Scientist: The target is a polymerase beta nucleotidyltransferase domain-containing protein from Deinococci.

Target sequence: MRAPEESLREVLARFPQVQAAFLFGSRAEGRARADSDWDLALLLSPEEPDPTLEVLGALVEAGLERVDLVLLHRAPPLLAFLAVKGKPVFLREGFDLGSYVSRVAREWWDTEPLLRVQREALKRRWLDPS

Starting minibinder: PPEYVKKGQELMDAIMNSKSLEERTELAQQLADHLKGLTKAEAMETMDSLNDEDQWDLFDILEEENPDLYEELVSIIIETYSIN

Predicted starting complex, target first:
Amino acid sequence: MRAPEESLREVLARFPQVQAAFLFGSRAEGRARADSDWDLALLLSPEEPDPTLEVLGALVEAGLERVDLVLLHRAPPLLAFLAVKGKPVFLREGFDLGSYVSRVAREWWDTEPLLRVQREALKRRWLDPS
Amino acid sequence: PPEYVKKGQELMDAIMNSKSLEERTELAQQLADHLKGLTKAEAMETMDSLNDEDQWDLFDILEEENPDLYEELVSIIIETYSIN
Repeated sequence: MRAPEESLREVLARFPQVQAAFLFGSRAEGRARADSDWDLALLLSPEEPDPTLEVLGALVEAGLERVDLVLLHRAPPLLAFLAVKGKPVFLREGFDLGSYVSRVAREWWDTEPLLRVQREALKRRWLDPS
Repeated sequence: PPEYVKKGQELMDAIMNSKSLEERTELAQQLADHLKGLTKAEAMETMDSLNDEDQWDLFDILEEENPDLYEELVSIIIETYSIN
């Protein structure tokens, strides 16, 4: 049986702007009910044009209702951090997650000892992508 | 600033100056309840006004100390800033 996360990957693969996606919130932690929202953060390149409505529409067509999209380039620092701590559910081939994580940590949180611990946790999750 | 923003700021300041886990938990629950009572726009304005490092420290501490409240606050911030 196809898991909802596989459906997410298939939809997101159709959008060249989407380089990575992170599932966070209740679904990332395995506490979700059937009617819980899918909290999905997107890393885009290029950031324009905004693909949000097209992505949401494609997800609904694939049977994934109740999706909340966060665009990482528009998210406040705390929310971007919470998303990146989540579960990577899509990585476009050739995307360098390690460089992205290092840049985020260096740019926003590089002076905090806890940020170094979280950066290592994120790298560990990258090495176990499913 | 609007009163709902000032209330959020006062609660965060009180959280950062709390003397015990019990006091911090009580105040953090009050912040969550306050934000839930706001519209999306009001919650966004309130959260945008809060110091980023204070928000980071609160979420980091709560993840260890009170996972249920942590998840409640995570849900609030996601709903506040998401597009659906």

Colleague: Every effect described here rests on a computed assessment of a predicted complex, so neither structures nor outcomes are measured.

Scientist: What does S to E at binder position 82 do?

Colleague: Predicted affinity is far lower. The serine, in the binder's tail loop, rests against the target's D68. Glutamate would put a second negative charge there, so repulsion is plausible, but this candidate cannot be placed reliably on the target. The starting design remains the baseline.

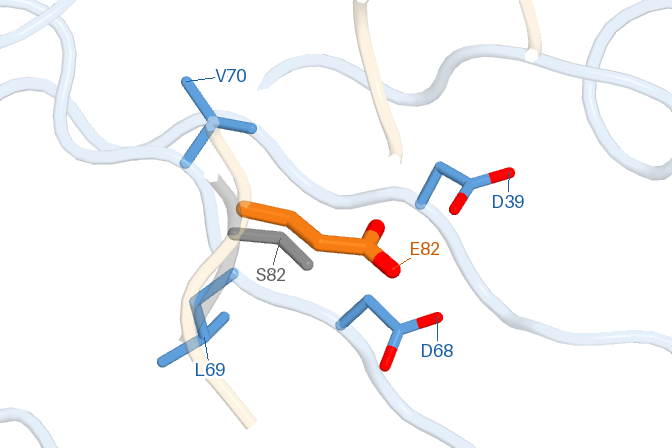
S to E at position 82, with the old side chain gray, the new one orange, and target D39, D68, L69 and V70 blue. These views use one predicted model apiece and draw its polar contacts as dashes; the description keeps to bonds found in a majority of the models.

Scientist: How about I to K at position 78 with I to S at position 83?

Colleague: The modelled interaction gets weaker, so neither is kept. In helix 5, lysine retains the isoleucine's contact with target F24 and forms a salt bridge with target D39. In the tail, serine keeps the backbone hydrogen bond to target L69 but gives up packing against target T52 and L71. The binder also shifts, shedding several helix 4 contacts. Either edit could be responsible.

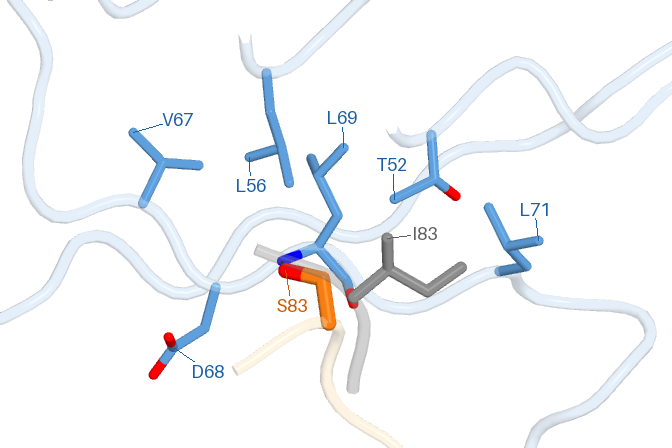
I to S at position 83, shown with target T52, L69 and L71.

Scientist: And I to V at position 83, alone?

Colleague: That is expected to enhance affinity. Valine preserves the contacts with target T52 and L71 and the backbone bond to L69, and now packs against L69 too. Next door, binder N84 trades target D68 for L56 and the backbone of V67 and L69. A smaller nonpolar side chain may let the tail settle along this target strand. This candidate becomes the baseline.

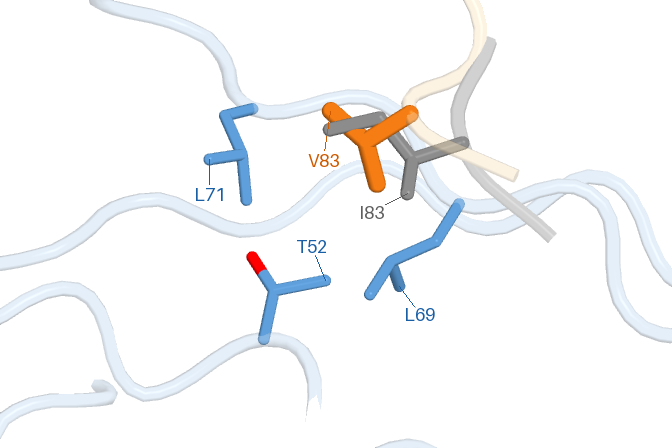
I to V at position 83, beside target T52, L69 and L71.

Scientist: What about R to D at position 24 and L to A at position 58?

Colleague: It is a much poorer predicted binder, with no dependable placement, and is dropped. Neither original residue, in helices 2 and 4 respectively, touches the target consistently, so contacts don't explain this. The edits might disturb the binder's own fold.

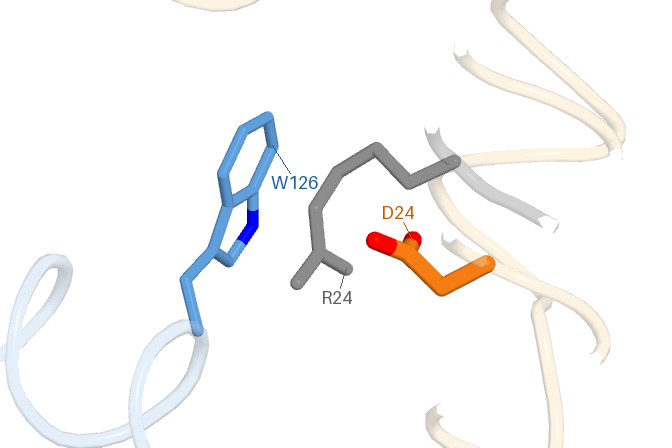
R to D at position 24, overlaid on the earlier design's pose, with target W126.

Scientist: What happens with Y to E at position 81?

Colleague: The predicted effect is strongly negative, so tyrosine stays. Both side chains reach from helix 5 to target P76 and L79. Those partners are nonpolar, and probably suit an aromatic ring much better than a carboxylate that prefers water.

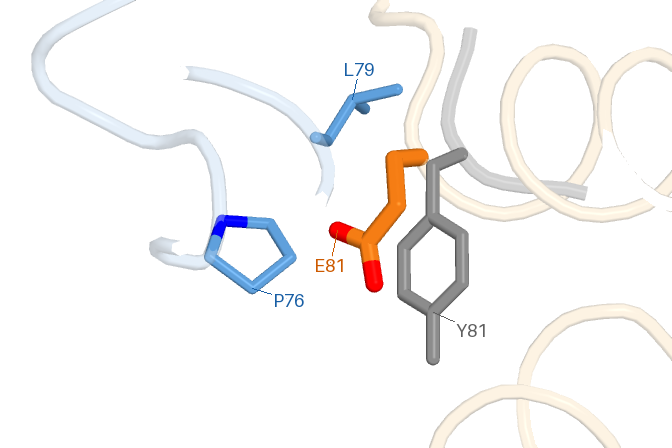
Y to E at position 81, next to target P76 and L79.

Scientist: Take R to F at position 24 together with I to M at position 77.

Colleague: Predicted affinity is higher, and both join the baseline. Where arginine had no lasting contact, phenylalanine meets target L122 and W126, while binder M16 and S18 gain hydrogen bonds to target R125 and W126, respectively. In helix 5, methionine spans target L78 and L79, where isoleucine reached only L79. Both edits extend nonpolar packing, and their shares can't be separated.

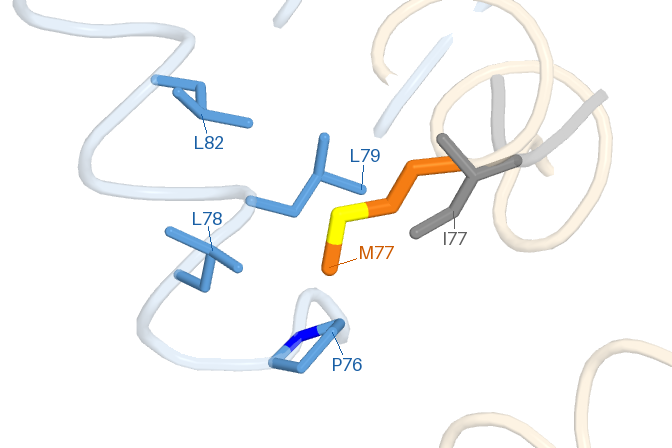
I to M at position 77, among target P76, L78, L79 and L82.

Scientist: What of S to N at position 18 plus L to F at position 21?

Colleague: Predicted affinity is essentially unchanged, and so is the baseline. Asparagine in the loop keeps a hydrogen bond to target W126, though the serine's backbone bond goes. In helix 2, phenylalanine leans on that tryptophan as leucine did, apparently adding little.

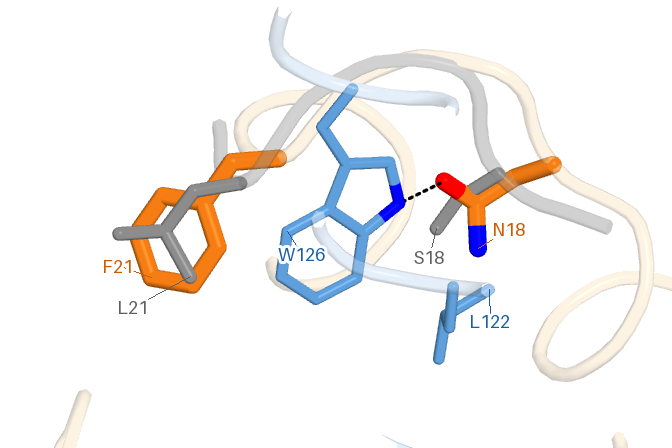
S to N at position 18 and L to F at position 21, with target L122 and W126.

Scientist: And I to W at position 78 with Y to A at position 81?

Colleague: The modelled interaction gets much weaker, and the pair is discarded. Tryptophan keeps target F24 and exchanges D39 and D68 for A41, V70, L79 and A83. Alanine loses the tyrosine's contact with target P76 and only grazes L79. Binder E63 also loses its salt bridge to target K85. The missing tyrosine ring may be costly, or the tryptophan's bulk may dislodge helix 4.

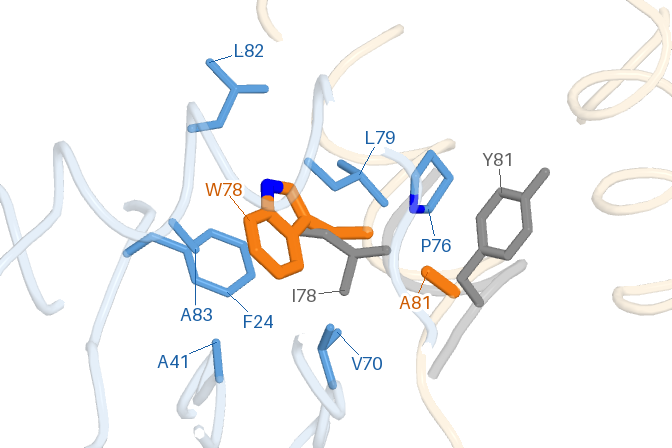
I to W at position 78 and Y to A at position 81, with target F24, V70, P76 and L79.

Scientist: How do S to W at position 18 and V to H at position 83 fare?

Colleague: They are expected to reduce affinity sharply, so neither carries forward. Tryptophan lies against target L122 and W126 but lacks the serine's hydrogen bonds. Histidine keeps target T52 and the backbone bond to L69, yet loses the valine's packing with L69 and L71. A polar ring may fit those leucines poorly, though either edit could contribute.

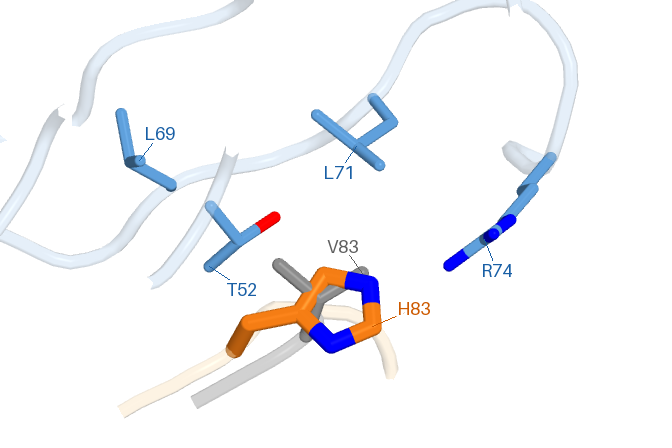
V to H at position 83, near target T52, L69, L71 and R74.

Scientist: What about S to A at position 18 and D to A at position 57?

Colleague: The predicted effect is neutral, and the baseline stands. Binder A18 lacks the serine's hydroxyl, but its backbone bonds to target R125 and W126. In helix 4, A57 only brushes target L115, which aspartate packed against, and Q118. Neither original side chain appears essential.

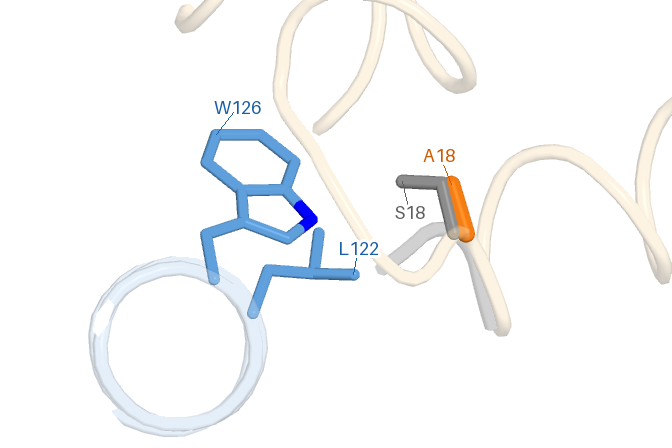
S to A at position 18, alongside target L122 and W126.

Scientist: Suppose the edits are D to N at position 57 and E to K at position 79.

Colleague: That candidate is a better predicted binder and becomes the baseline. Asparagine keeps target L115, packs against R119, and hydrogen bonds to Q118 and R119. In helix 5, glutamate had no stable partner, whereas lysine forms salt bridges with target D37 and D68. A positive charge plausibly suits that acidic patch, but this comparison doesn't divide the credit.

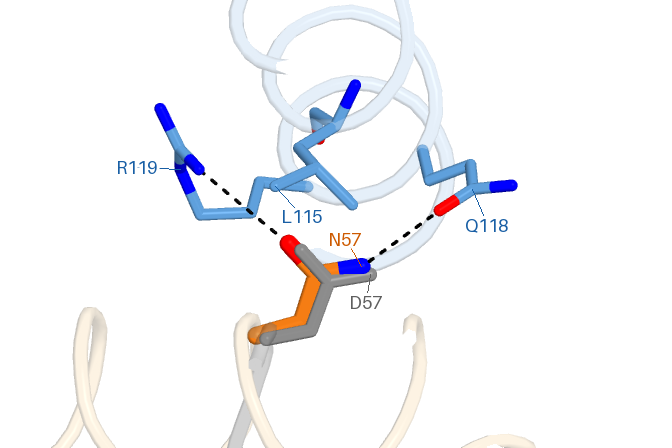
D to N at position 57, with target L115, Q118 and R119.

Scientist: And L to H at position 21 with E to K at position 64?

Colleague: The modelled interaction is about as strong as before, so neither is adopted. Histidine takes over the leucine's contact with target W126, and position 64, in helix 4, has no regular target partner with either charge. New polar links from binder E53 and E65 to target Q118 and K123 bring no evident advantage.

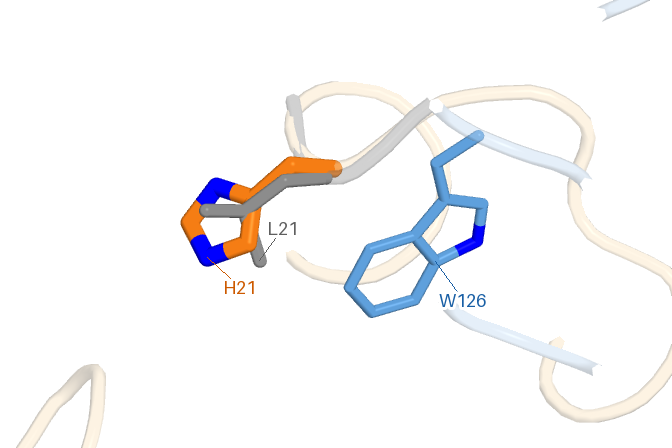
L to H at position 21, beside target W126.

Scientist: What does I to L at position 78 do by itself?

Colleague: Predicted affinity is lower, so isoleucine stays. Leucine still meets target F24 and D39, but swaps D68 for V70 and L79. The contacts don't clearly explain the loss. Perhaps the site favors the shape of isoleucine, which branches closer to the backbone.

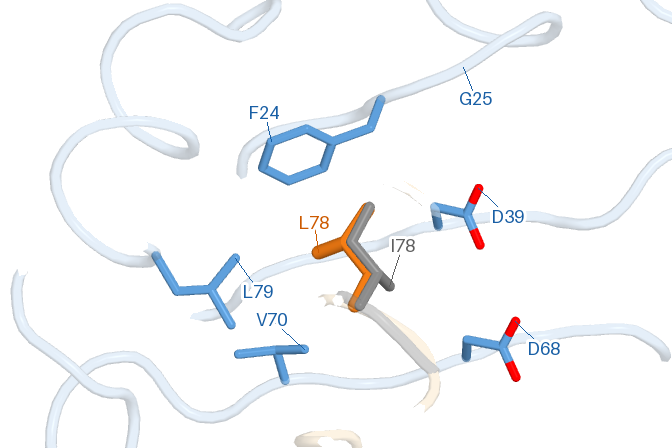
I to L at position 78, among target F24, D39, D68, V70 and L79.

Scientist: How about Y to S at position 81 and S to Y at position 82?

Colleague: The predicted effect is large and negative, leaving the baseline in place. Serine scarcely reaches target P76 and L79, which tyrosine covered. The new tyrosine touches target L69 as well as D68, while binder V83 loses its packing with that leucine and N84 its hydrogen bond to it. Moving the ring along seems to uncover one patch and may crowd the tail.

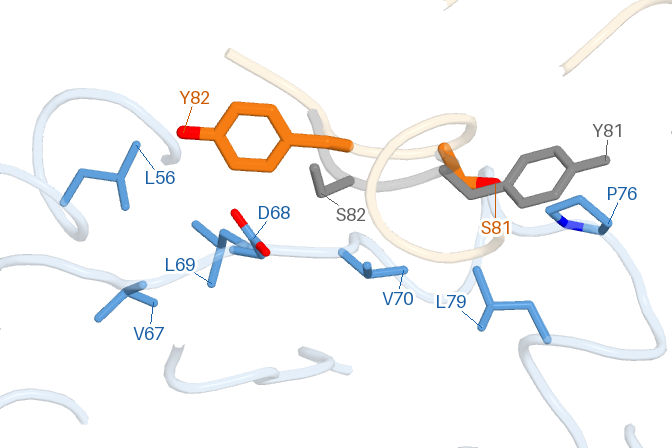
Y to S at position 81 and S to Y at position 82, with target D68, L69, P76 and L79.

Scientist: What comes of E to Q at position 71 with N to H at position 84?

Colleague: Predicted affinity holds roughly level, and neither is retained. In helix 5, glutamine still touches target R31, losing the salt bridge but also the like-charge pairing with target E29, so those changes may cancel. The terminal histidine keeps target L56 without the asparagine's hydrogen bonds to the backbone of V67 and L69.

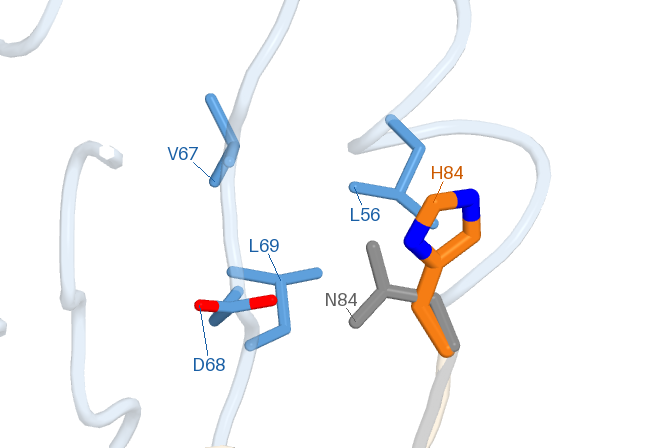
N to H at position 84, near target L56, V67, D68 and L69.

Scientist: And S to Y at position 18 plus M to W at position 77?

Colleague: This is a poorer predicted binder, and it is set aside. Tyrosine rests on target W126 without the serine's hydrogen bonds. Tryptophan keeps target L78 but loses the methionine's contact with L79. Binder F24, W56 and N57 also lose packing, suggesting that bulk at one or both sites disturbs the fit.

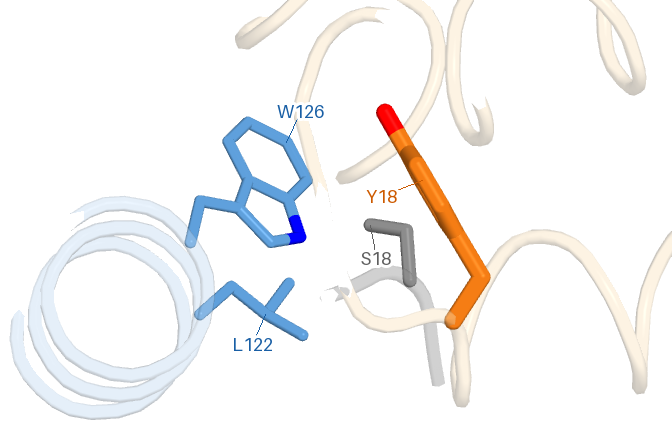
S to Y at position 18, with target L122 and W126.

Scientist: What about L to Q at position 21 and N to Q at position 84?

Colleague: No real change in affinity is expected, so the baseline holds. Binder Q21 contacts target W126 as leucine did. Binder Q84 hardly reaches target L56 and lacks the asparagine's hydrogen bonds, which again look dispensable.

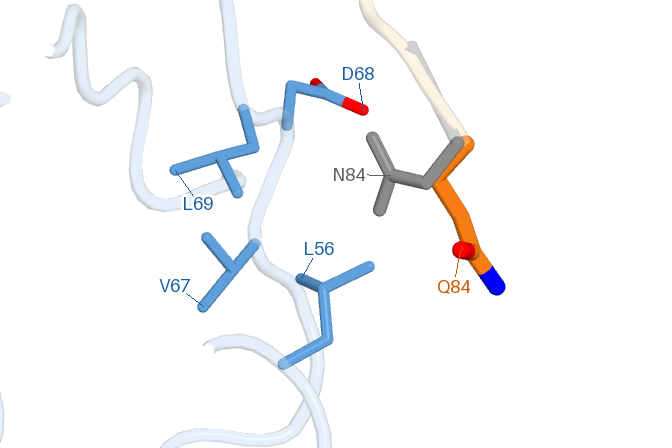
N to Q at position 84, alongside target L56, V67, D68 and L69.

Scientist: How does N to G at position 57 compare?

Colleague: Predicted affinity is about the same, and asparagine stays. Glycine loses the hydrogen bonds to target Q118 and R119 and only skims L115. Binder D54 picks up a bond to target Q118, which may compensate. Alternatively, binder K79 may have supplied most of the gain when it arrived with N57.

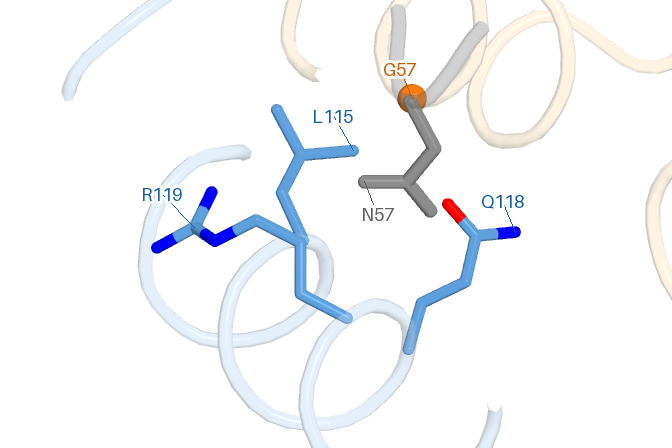
N to G at position 57, near target L115, Q118 and R119.

Scientist: Which candidate ranks highest overall?

Colleague: The current baseline, whose predicted affinity is far higher than the starting design's. It carries R to F at position 24, D to N at position 57, I to M at position 77, E to K at position 79 and I to V at position 83.

Its sequence is: PPEYVKKGQELMDAIMNSKSLEEFTELAQQLADHLKGLTKAEAMETMDSLNDEDQWNLFDILEEENPDLYEELVSIMIKTYSVN

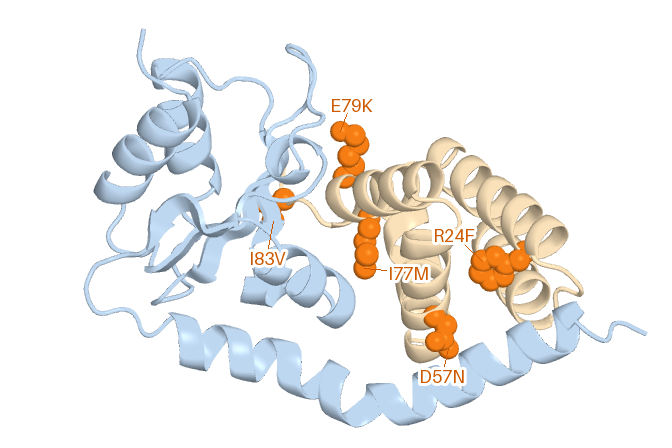
The whole final complex, with the target pale blue, the binder pale orange, and side chains that differ from the start as orange spheres.

Scientist: So what does this target want from a binder?

Colleague: The predictions favor closely fitted hydrophobic side chains in helix 5 and the tail: isoleucine at 78 against target F24, tyrosine at 81 over target P76 and L79, and valine at 83 against target L69 and L71, with its backbone bonded to that strand. They also favor, as a pair, methionine at 77 on target L78 and L79 and phenylalanine at 24 on target L122 and W126. Lysine at 79, facing target D37 and D68, is favored together with asparagine at 57. Binder W56, F59 and E63 add packing and a salt bridge, though no edit tests them.

Binder positions 21, 57, 64, 71 and 84 appear tolerant, and 18 accepts alanine or asparagine. The predictions argue against glutamate at 82 beside target D68, removing the ring at 81, or even leucine at 78. Less certainly, because the edits come in pairs, they disfavor polar residues at 83, bulky aromatics at 18 or 77, and aspartate at 24 combined with alanine at 58.